# Fitting an antibody to a charged helical surface

How does an antibody grip nonpolar side chains that lie among lysines, arginines and an aspartate? Covering the nonpolar groups releases water, but burying their charged neighbours is costly unless they find new partners. A largely helical site on a Clostridium transcription factor poses this problem.

The target sequence, possibly a single domain: MGCMNNLVSKSIFTKHVTLIEKIKISRIEKIKYKNTKKIIKYSICVKENITNENVVKYIRFIKNIDIPNTILCKSAIIDVYKSIKDSENIKDNLKSDLRILLGCKGITFVY

The starting antibody Fv: VH: QVQLVQSGAEVKKPGASVKVSCKAFGYTFTDYFIHWVRQAPGQGLEWVGWIDPEDGKTNYAQKFQGRVTMTRDTSISTAYMELSRLRSDDTAVYYCARSWSFAVPFDIWGQGTMVTVSS VL: DIQMTQSPSSVSASVGDRVTIACRASESIEKFFNWYQQRPGKAPQLLIYANSTLQSGVPSRFSGSGSGTDFTLTINSLQPEDFATYYCQQSKRDSPTFGGGTKLEIK

Backbone model:
Amino acid sequence: MGCMNNLVSKSIFTKHVTLIEKIKISRIEKIKYKNTKKIIKYSICVKENITNENVVKYIRFIKNIDIPNTILCKSAIIDVYKSIKDSENIKDNLKSDLRILLGCKGITFVY
Amino acid sequence: QVQLVQSGAEVKKPGASVKVSCKAFGYTFTDYFIHWVRQAPGQGLEWVGWIDPEDGKTNYAQKFQGRVTMTRDTSISTAYMELSRLRSDDTAVYYCARSWSFAVPFDIWGQGTMVTVSS
Amino acid sequence: DIQMTQSPSSVSASVGDRVTIACRASESIEKFFNWYQQRPGKAPQLLIYANSTLQSGVPSRFSGSGSGTDFTLTINSLQPEDFATYYCQQSKRDSPTFGGGTKLEIK
Repeated sequence: MGCMNNLVSKSIFTKHVTLIEKIKISRIEKIKYKNTKKIIKYSICVKENITNENVVKYIRFIKNIDIPNTILCKSAIIDVYKSIKDSENIKDNLKSDLRILLGCKGITFVY
Repeated sequence: QVQLVQSGAEVKKPGASVKVSCKAFGYTFTDYFIHWVRQAPGQGLEWVGWIDPEDGKTNYAQKFQGRVTMTRDTSISTAYMELSRLRSDDTAVYYCARSWSFAVPFDIWGQGTMVTVSS
Repeated sequence: DIQMTQSPSSVSASVGDRVTIACRASESIEKFFNWYQQRPGKAPQLLIYANSTLQSGVPSRFSGSGSGTDFTLTINSLQPEDFATYYCQQSKRDSPTFGGGTKLEIK
């Protein structure tokens, strides 16, 4: 019962956001929105299966994407780094690569 | 102690080839890229290419494509750069340098190998 | 390839002076930008990476600033051991490239 109500609510919210996108959001803001979604998705995915191969894929993804200057995007990426840093099965050079890459992207480390 | 040690100076004639070695110490050789950078006398630094020692994949600067070959022997933690069809303007000091990935800084450099090409 | 234009090509300064060296990239490289120091007869050494992060053991009189296309190396209170040639480098692309160098002469 509740998940059916949530689906209807999400549908109404999605239509409202789409209308705003057509009227108010510039090309640059559409790119930022798209990139935010990708960053959140891949940040969740890599944390669900932390392997050397997936960390390499994540590093390449982050290097090649324009990261919106938002707390949401920065927090998601920093949280990935914290998870990878604490993992015993990830090579030390990949941990360092990610730390340096985030510095190159202008993301400040506090942890 | 982390370091890169290169082979000694070479004197070659035009048209010959040279193969310079770079042996890694104090770290896991296959975890880091090896770059080659040259410097002609009195000139700046020129990137030649990189090799990933783990799988042997390479990337060469366009200027050197077709004349340079980079290889490695993981059993002795050694990278090699071979430059063929030498000409006098290939006279330079050739450095190897380590990076953590293809996009990160060169944190450890070899001592350099002088290659002189003269008739 | 990304062109790195470094200026000046040489500079003369006295011990204690403040020196700045500029580097410009032909397109935005974010902070994928490094500085190297090369003393006469020696291999280059990493000085600054990610634009403004000092390599371990580098004195705090060195600083890097900028982003995007325009970058600056600053040396505060120049010391005798600082006379060397300085190179900028982009590491954004798979094929990194260097600036032409700035020779710092003390006199």

All structures and binding outcomes here are computed, and none has been tested by experiment. Numbering runs sequentially along each chain. Antibody residues are marked heavy or light, and all others belong to the target. Each mutant is built on and compared with the baseline, the best design so far.

## 1. Heavy F102Y

Heavy Phe102, in CDR-H3, rests against target Lys63, and this swap adds a hydroxyl to its ring. Predicted affinity decreases sharply, and no reliable binding pose emerges. The hydroxyl may lack room or a polar partner. The starting design remains the baseline.

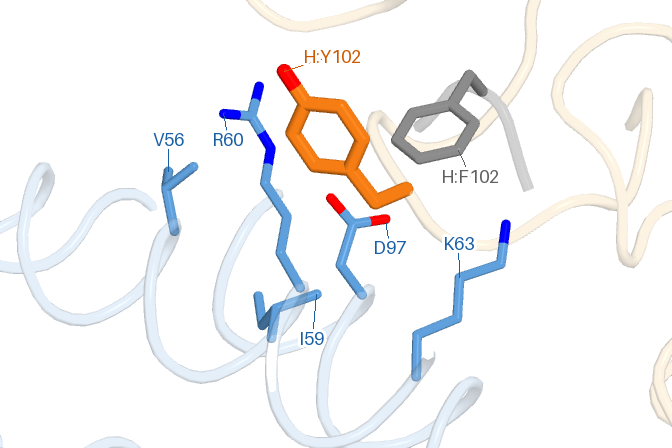
Heavy F102Y is overlaid on the baseline pose, with the old side chain gray, the new one orange, and target Val56, Ile59, Arg60, Lys63 and Asp97 blue. In every panel, a dashed line is a polar contact in that particular model; a bond that most other predictions lack is treated as absent in the text.

## 2. Light F32W and Y49I

Light Phe32, in CDR-L1, lies against Lys63, Leu101, Cys104 and Lys105, while light Tyr49, in the framework, covers Ile100. The mutant is a far poorer predicted binder and is dropped. Its placement is uncertain, and either the larger first ring or the loss of the second could be responsible.

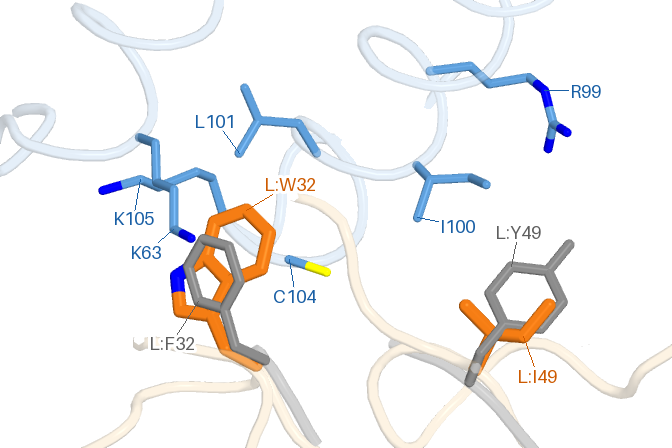
Light F32W and Y49I are overlaid near target Lys63, Ile100, Leu101 and Cys104.

## 3. Light E30R and K31W

In CDR-L1, light Glu30 forms a salt bridge with Lys105 but sits near the like-charged Asp66. Light Lys31 touches Cys104, and their backbones share a hydrogen bond. The mutant underperforms badly in silico, with no dependable pose, so the baseline stands. Charge reversal beside Lys105 and the bulky indole are both plausible causes.

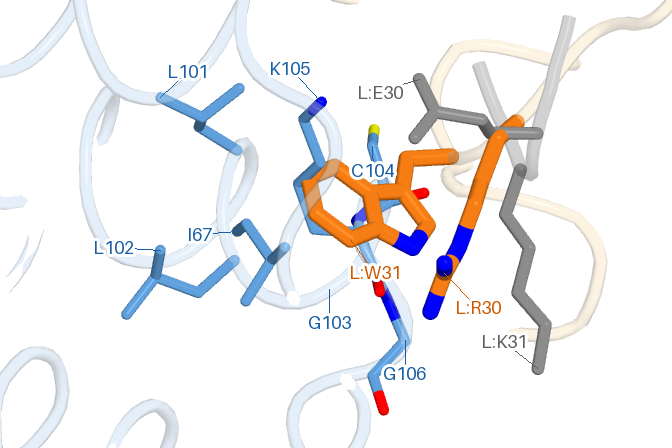
Light E30R and K31W are superimposed beside target Gly103, Cys104 and Lys105.

## 4. Heavy P105T and light K92D

Heavy Pro105, in CDR-H3, makes no lasting target contact. Light Lys92, in CDR-L3, has a backbone hydrogen bond with Lys63 and lies near the positive Lys105. Predicted affinity is much lower, and neither swap is kept. An acid might seem suited to these lysines, but without a trustworthy pose the loss goes unexplained.

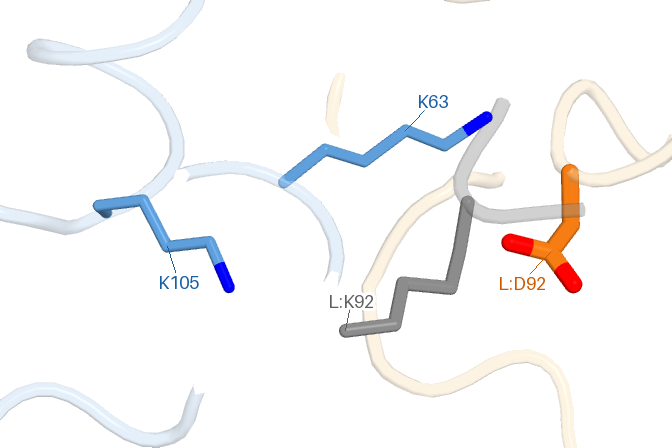
Light K92D appears with target Lys63 and Lys105.

## 5. Heavy F102H and light F32M

Both original phenylalanines touch Lys63. One becomes a polar ring and the other a flexible thioether. The modelled interaction gets much weaker and has no settled geometry, so both phenylalanines stay. Losing a flat, nonpolar face at either position could account for this.

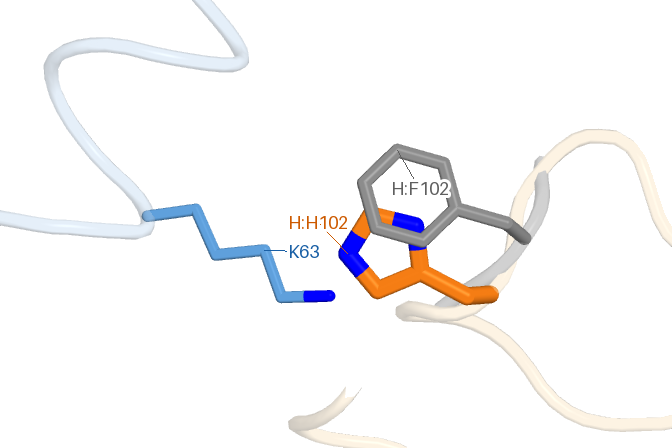
Heavy F102H is overlaid beside target Lys63.

## 6. Light S91G

Light Ser91, in CDR-L3, only grazes Lys63, and glycine removes its side chain. Predicted affinity is essentially unchanged. The glancing contact persists, suggesting that the hydroxyl contributes little. The baseline keeps serine.

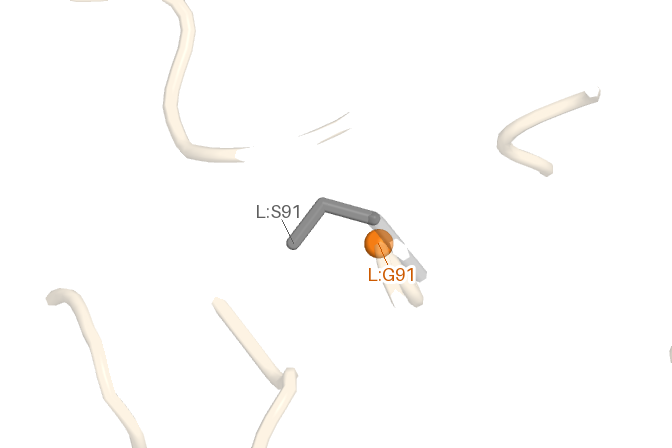
Light S91G is shown with no target residue near enough to draw.

## 7. Heavy S101Q and light F32H

Heavy Ser101, in CDR-H3, brushes Asp97, while light Phe32 covers the patch around Leu101 and Cys104. This mutant is a much poorer predicted binder, lacks a clear pose and is set aside. Histidine may be too polar for that patch, although the longer glutamine could also interfere.

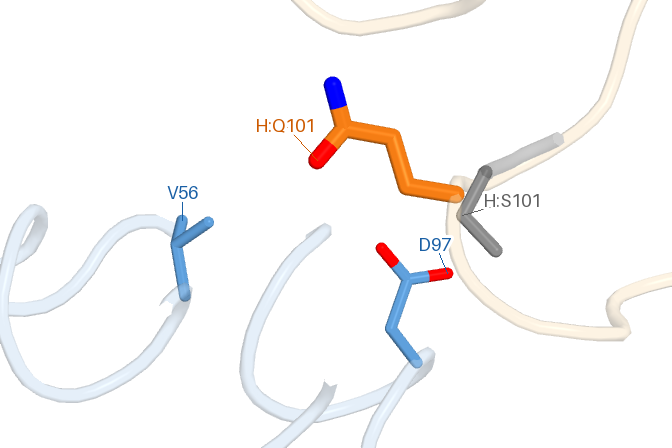
Heavy S101Q is superimposed near target Val56 and Asp97.

## 8. Light F32W

This swap alone enlarges light Phe32, which meets Lys63, Leu101, Cys104 and Lys105. Predicted affinity decreases steeply, leaving no reliable pose, and the baseline holds. Tryptophan is thus enough to cause a loss like that of mutant 2, perhaps because it does not match the shape of the space.

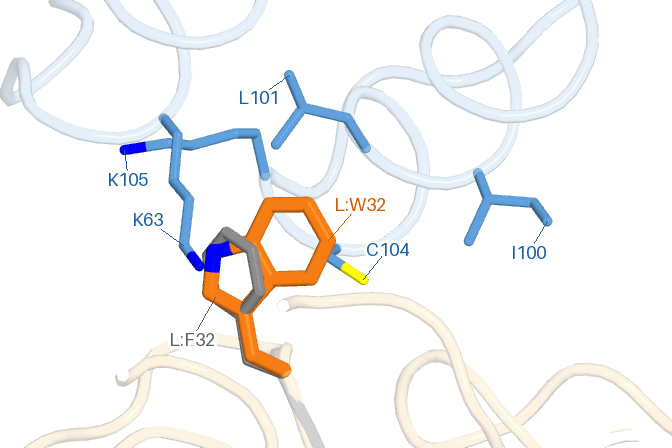
Light F32W is overlaid among target Lys63, Leu101, Cys104 and Lys105.

## 9. Heavy W100Y

Heavy Trp100, in CDR-H3, lies along a target helix at Ser96, Asp97 and Ile100. With tyrosine, the mutant far outperforms the baseline in silico and replaces it.

Heavy Tyr100 keeps those contacts and also reaches Asp97's helical neighbour Asn93. Heavy Phe102 and heavy Ala103 gain backbone hydrogen bonds to Asp97, heavy Pro105 now meets Ile100, and light Lys92 is no longer close to Lys105. The smaller ring probably lets the loop settle against the helix, where its backbone can satisfy the aspartate.

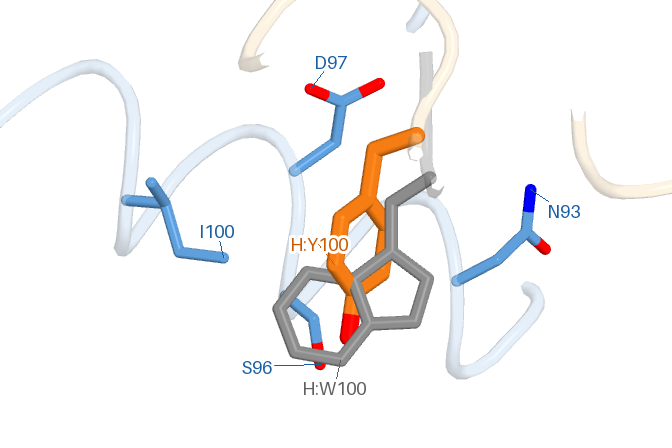
Heavy W100Y faces target Asn93, Ser96, Asp97 and Ile100.

## 10. Light F32L

Light Phe32 still contacts Lys63, Leu101, Cys104 and Lys105, and leucine offers a nonpolar side chain without a ring. The modelled interaction gets far weaker, with no convincing placement, so phenylalanine stays. Taken with the tryptophan result, this suggests that shape matters as well as hydrophobicity.

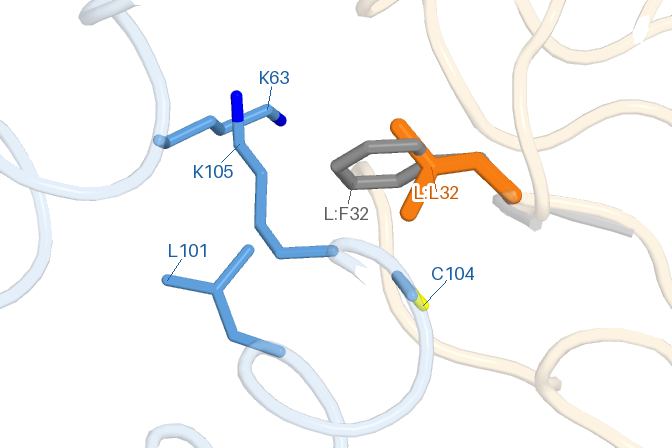
Light F32L is superimposed among target Lys63, Leu101, Cys104 and Lys105.

## 11. Heavy A103R and light Y49H

Heavy Ala103, in CDR-H3, bonds to Asp97 through its backbone and nestles against Ile100 and Leu101. Light Tyr49 touches Ile100 and hydrogen-bonds to Arg99. Predicted affinity is far lower, no firm pose emerges, and the pair is discarded. Arginine may overfill a nonpolar space, or histidine may fall short of the tyrosine's partners.

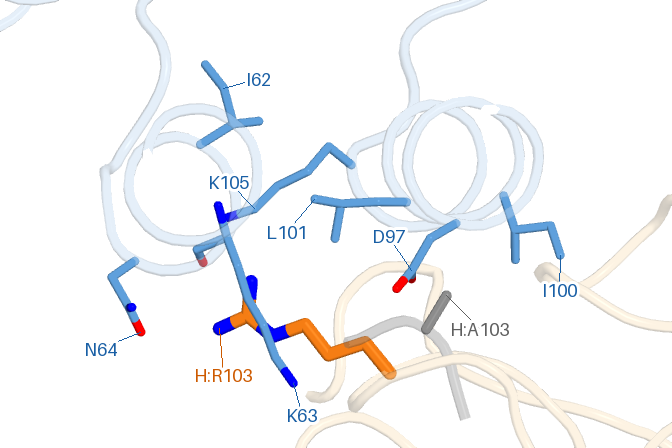
Heavy A103R is overlaid near target Asp97, Ile100 and Leu101.

## 12. Heavy P53A and P105L

Heavy Pro53, in CDR-H2, has no persistent target contact, whereas heavy Pro105 leans on Ile100. Predicted affinity increases, and both swaps join heavy W100Y in the baseline.

Heavy Leu105 still touches Ile100, and heavy Ala53 finds no steady partner. Light Glu30 loses its packing against Lys105 but keeps the salt bridge, while light Lys92 again lies near that lysine. Leucine may cover Ile100 better, or removing a proline may relax a loop, but neither swap is tested alone.

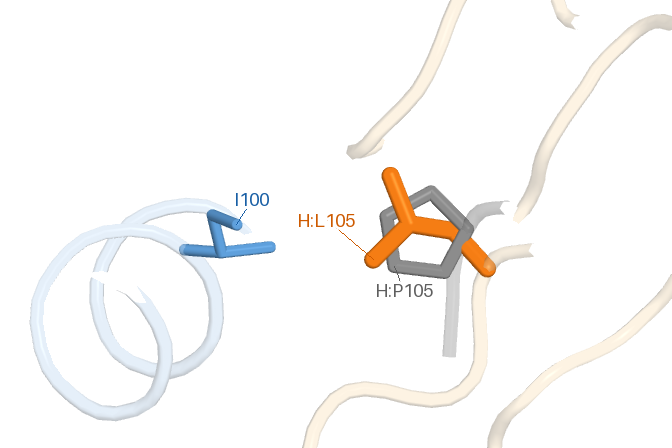
Heavy P105L appears beside target Ile100.

## 13. Light E30Q

Light Glu30 pairs with Lys105, and glutamine removes its charge while preserving its size. Predicted affinity stays about level, and the baseline is retained. Light Gln30 merely skims Cys104 and Lys105, and the like-charge approach of light Lys92 to Lys105 disappears. The salt bridge may be worth little, or reduced repulsion may offset its loss.

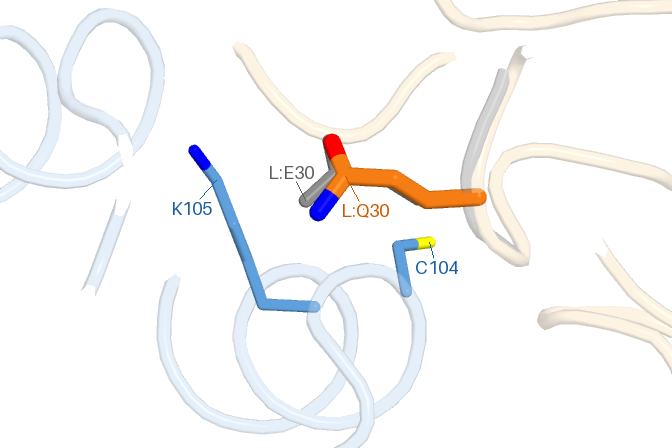
Light E30Q is shown with target Cys104 and Lys105.

## 14. Heavy F102I and light F32Y

Heavy Phe102 now sits among Val56, Ile59, Arg60, Lys63 and Asp97, while light Phe32 holds its usual patch. The mutant underperforms by a wide margin in silico and is not kept.

Heavy Ile102 preserves the backbone hydrogen bonds to Lys63 and Asp97 but loses packing against Val56 and Asp97. Light Tyr32 keeps the old ring's partners. Heavy Ser101 gains a hydrogen bond to Asp97, and light Glu30 approaches the like-charged Asp66. Poorer filling by isoleucine or an ill-placed tyrosine hydroxyl could explain the loss.

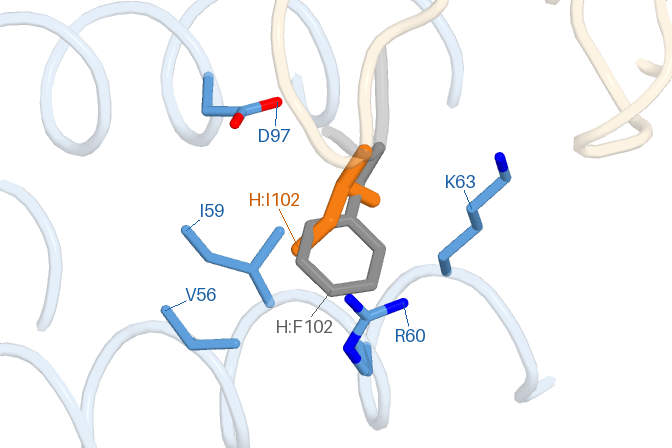
Heavy F102I appears with target Val56, Ile59, Arg60, Lys63 and Asp97.

## 15. Light F32D and S91N

Aspartate replaces the ring against Lys63, Leu101, Cys104 and Lys105, and asparagine replaces the serine that grazes Lys63. The result is a far poorer predicted binder with no defined pose, so the baseline stands. Nearby lysines probably cannot repay the cost of burying an acid, though asparagine may contribute.

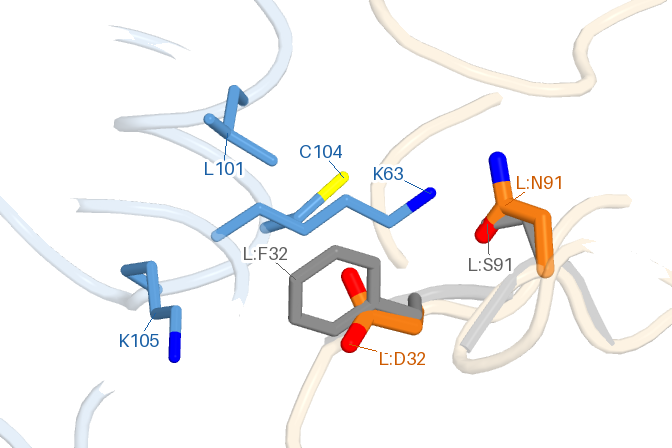
Light F32D and S91N are overlaid near target Lys63, Leu101, Cys104 and Lys105.

## 16. Heavy S101N

Heavy Ser101 has a backbone hydrogen bond with Asp97. With asparagine, the modelled interaction is about as strong as before, and serine is retained. The bond survives, as expected of a main-chain contact, and heavy Asp31 adds packing against Lys91 without evident benefit.

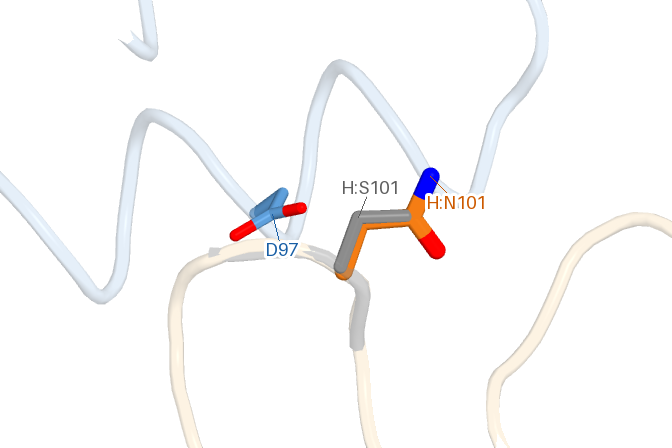
Heavy S101N is shown beside target Asp97.

## 17. Heavy A103K and light K31V

Heavy Ala103 touches Ile100 and bonds to Asp97 through its backbone, while light Lys31 pairs with the Cys104 backbone. Predicted affinity decreases greatly, the pose is unresolved, and neither swap is adopted. Lysine may crowd the alanine's space, as arginine may in mutant 11, or branched valine may disturb the backbone pairing.

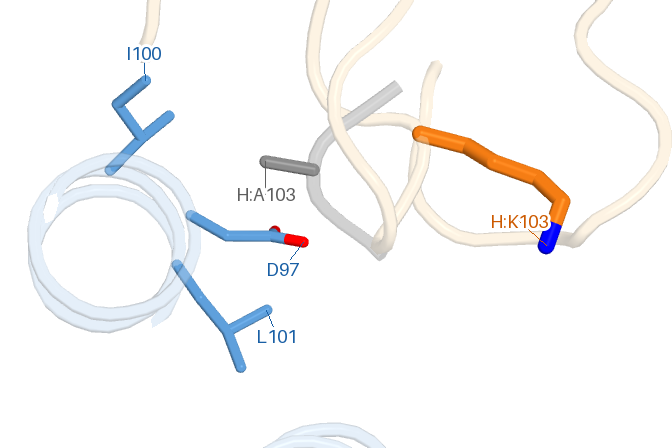
Heavy A103K is superimposed near target Asp97, Ile100 and Leu101.

## What the site asks of a binder

The best design is mutant 12, a far better predicted binder than the start, carrying heavy P53A, W100Y and P105L.

Its sequence: VH: QVQLVQSGAEVKKPGASVKVSCKAFGYTFTDYFIHWVRQAPGQGLEWVGWIDAEDGKTNYAQKFQGRVTMTRDTSISTAYMELSRLRSDDTAVYYCARSYSFAVLFDIWGQGTMVTVSS VL: DIQMTQSPSSVSASVGDRVTIACRASESIEKFFNWYQQRPGKAPQLLIYANSTLQSGVPSRFSGSGSGTDFTLTINSLQPEDFATYYCQQSKRDSPTFGGGTKLEIK

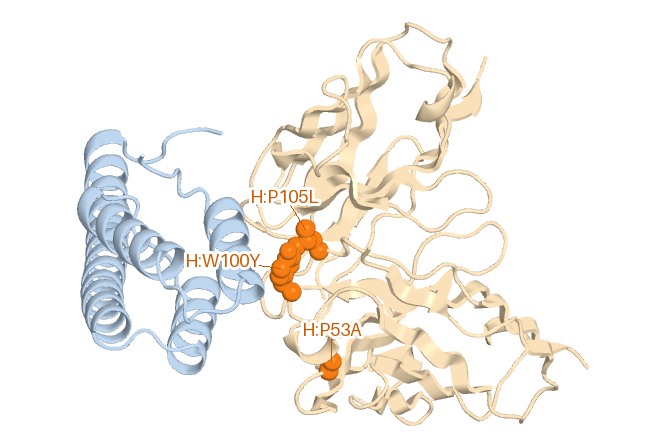
The final complex shows the target in pale blue and the antibody in pale orange, with side chains changed from the start as orange spheres.

The predictions favor three closely fitted aromatic rings. Tyrosine is preferred to tryptophan at heavy 100, along the helix from Asn93 to Ile100. Phenylalanine suits heavy 102, among Val56, Ile59, Arg60 and Lys63, and also light 32, against Lys63, Leu101, Cys104 and Lys105.

Around these rings, the favored design offers backbone hydrogen bonds from heavy 101 to 103 to Asp97, and from light 31 to Cys104. It covers Ile100 with heavy Ala103, heavy Leu105 and light Tyr49, although support for those choices comes only from paired swaps. Light 30, light 91 and heavy 101 tolerate the modest changes tried.

The predictions argue against enlarging or removing the ring at light 32, against adding a hydroxyl at heavy 102 and, less certainly, against a long positive side chain at heavy 103.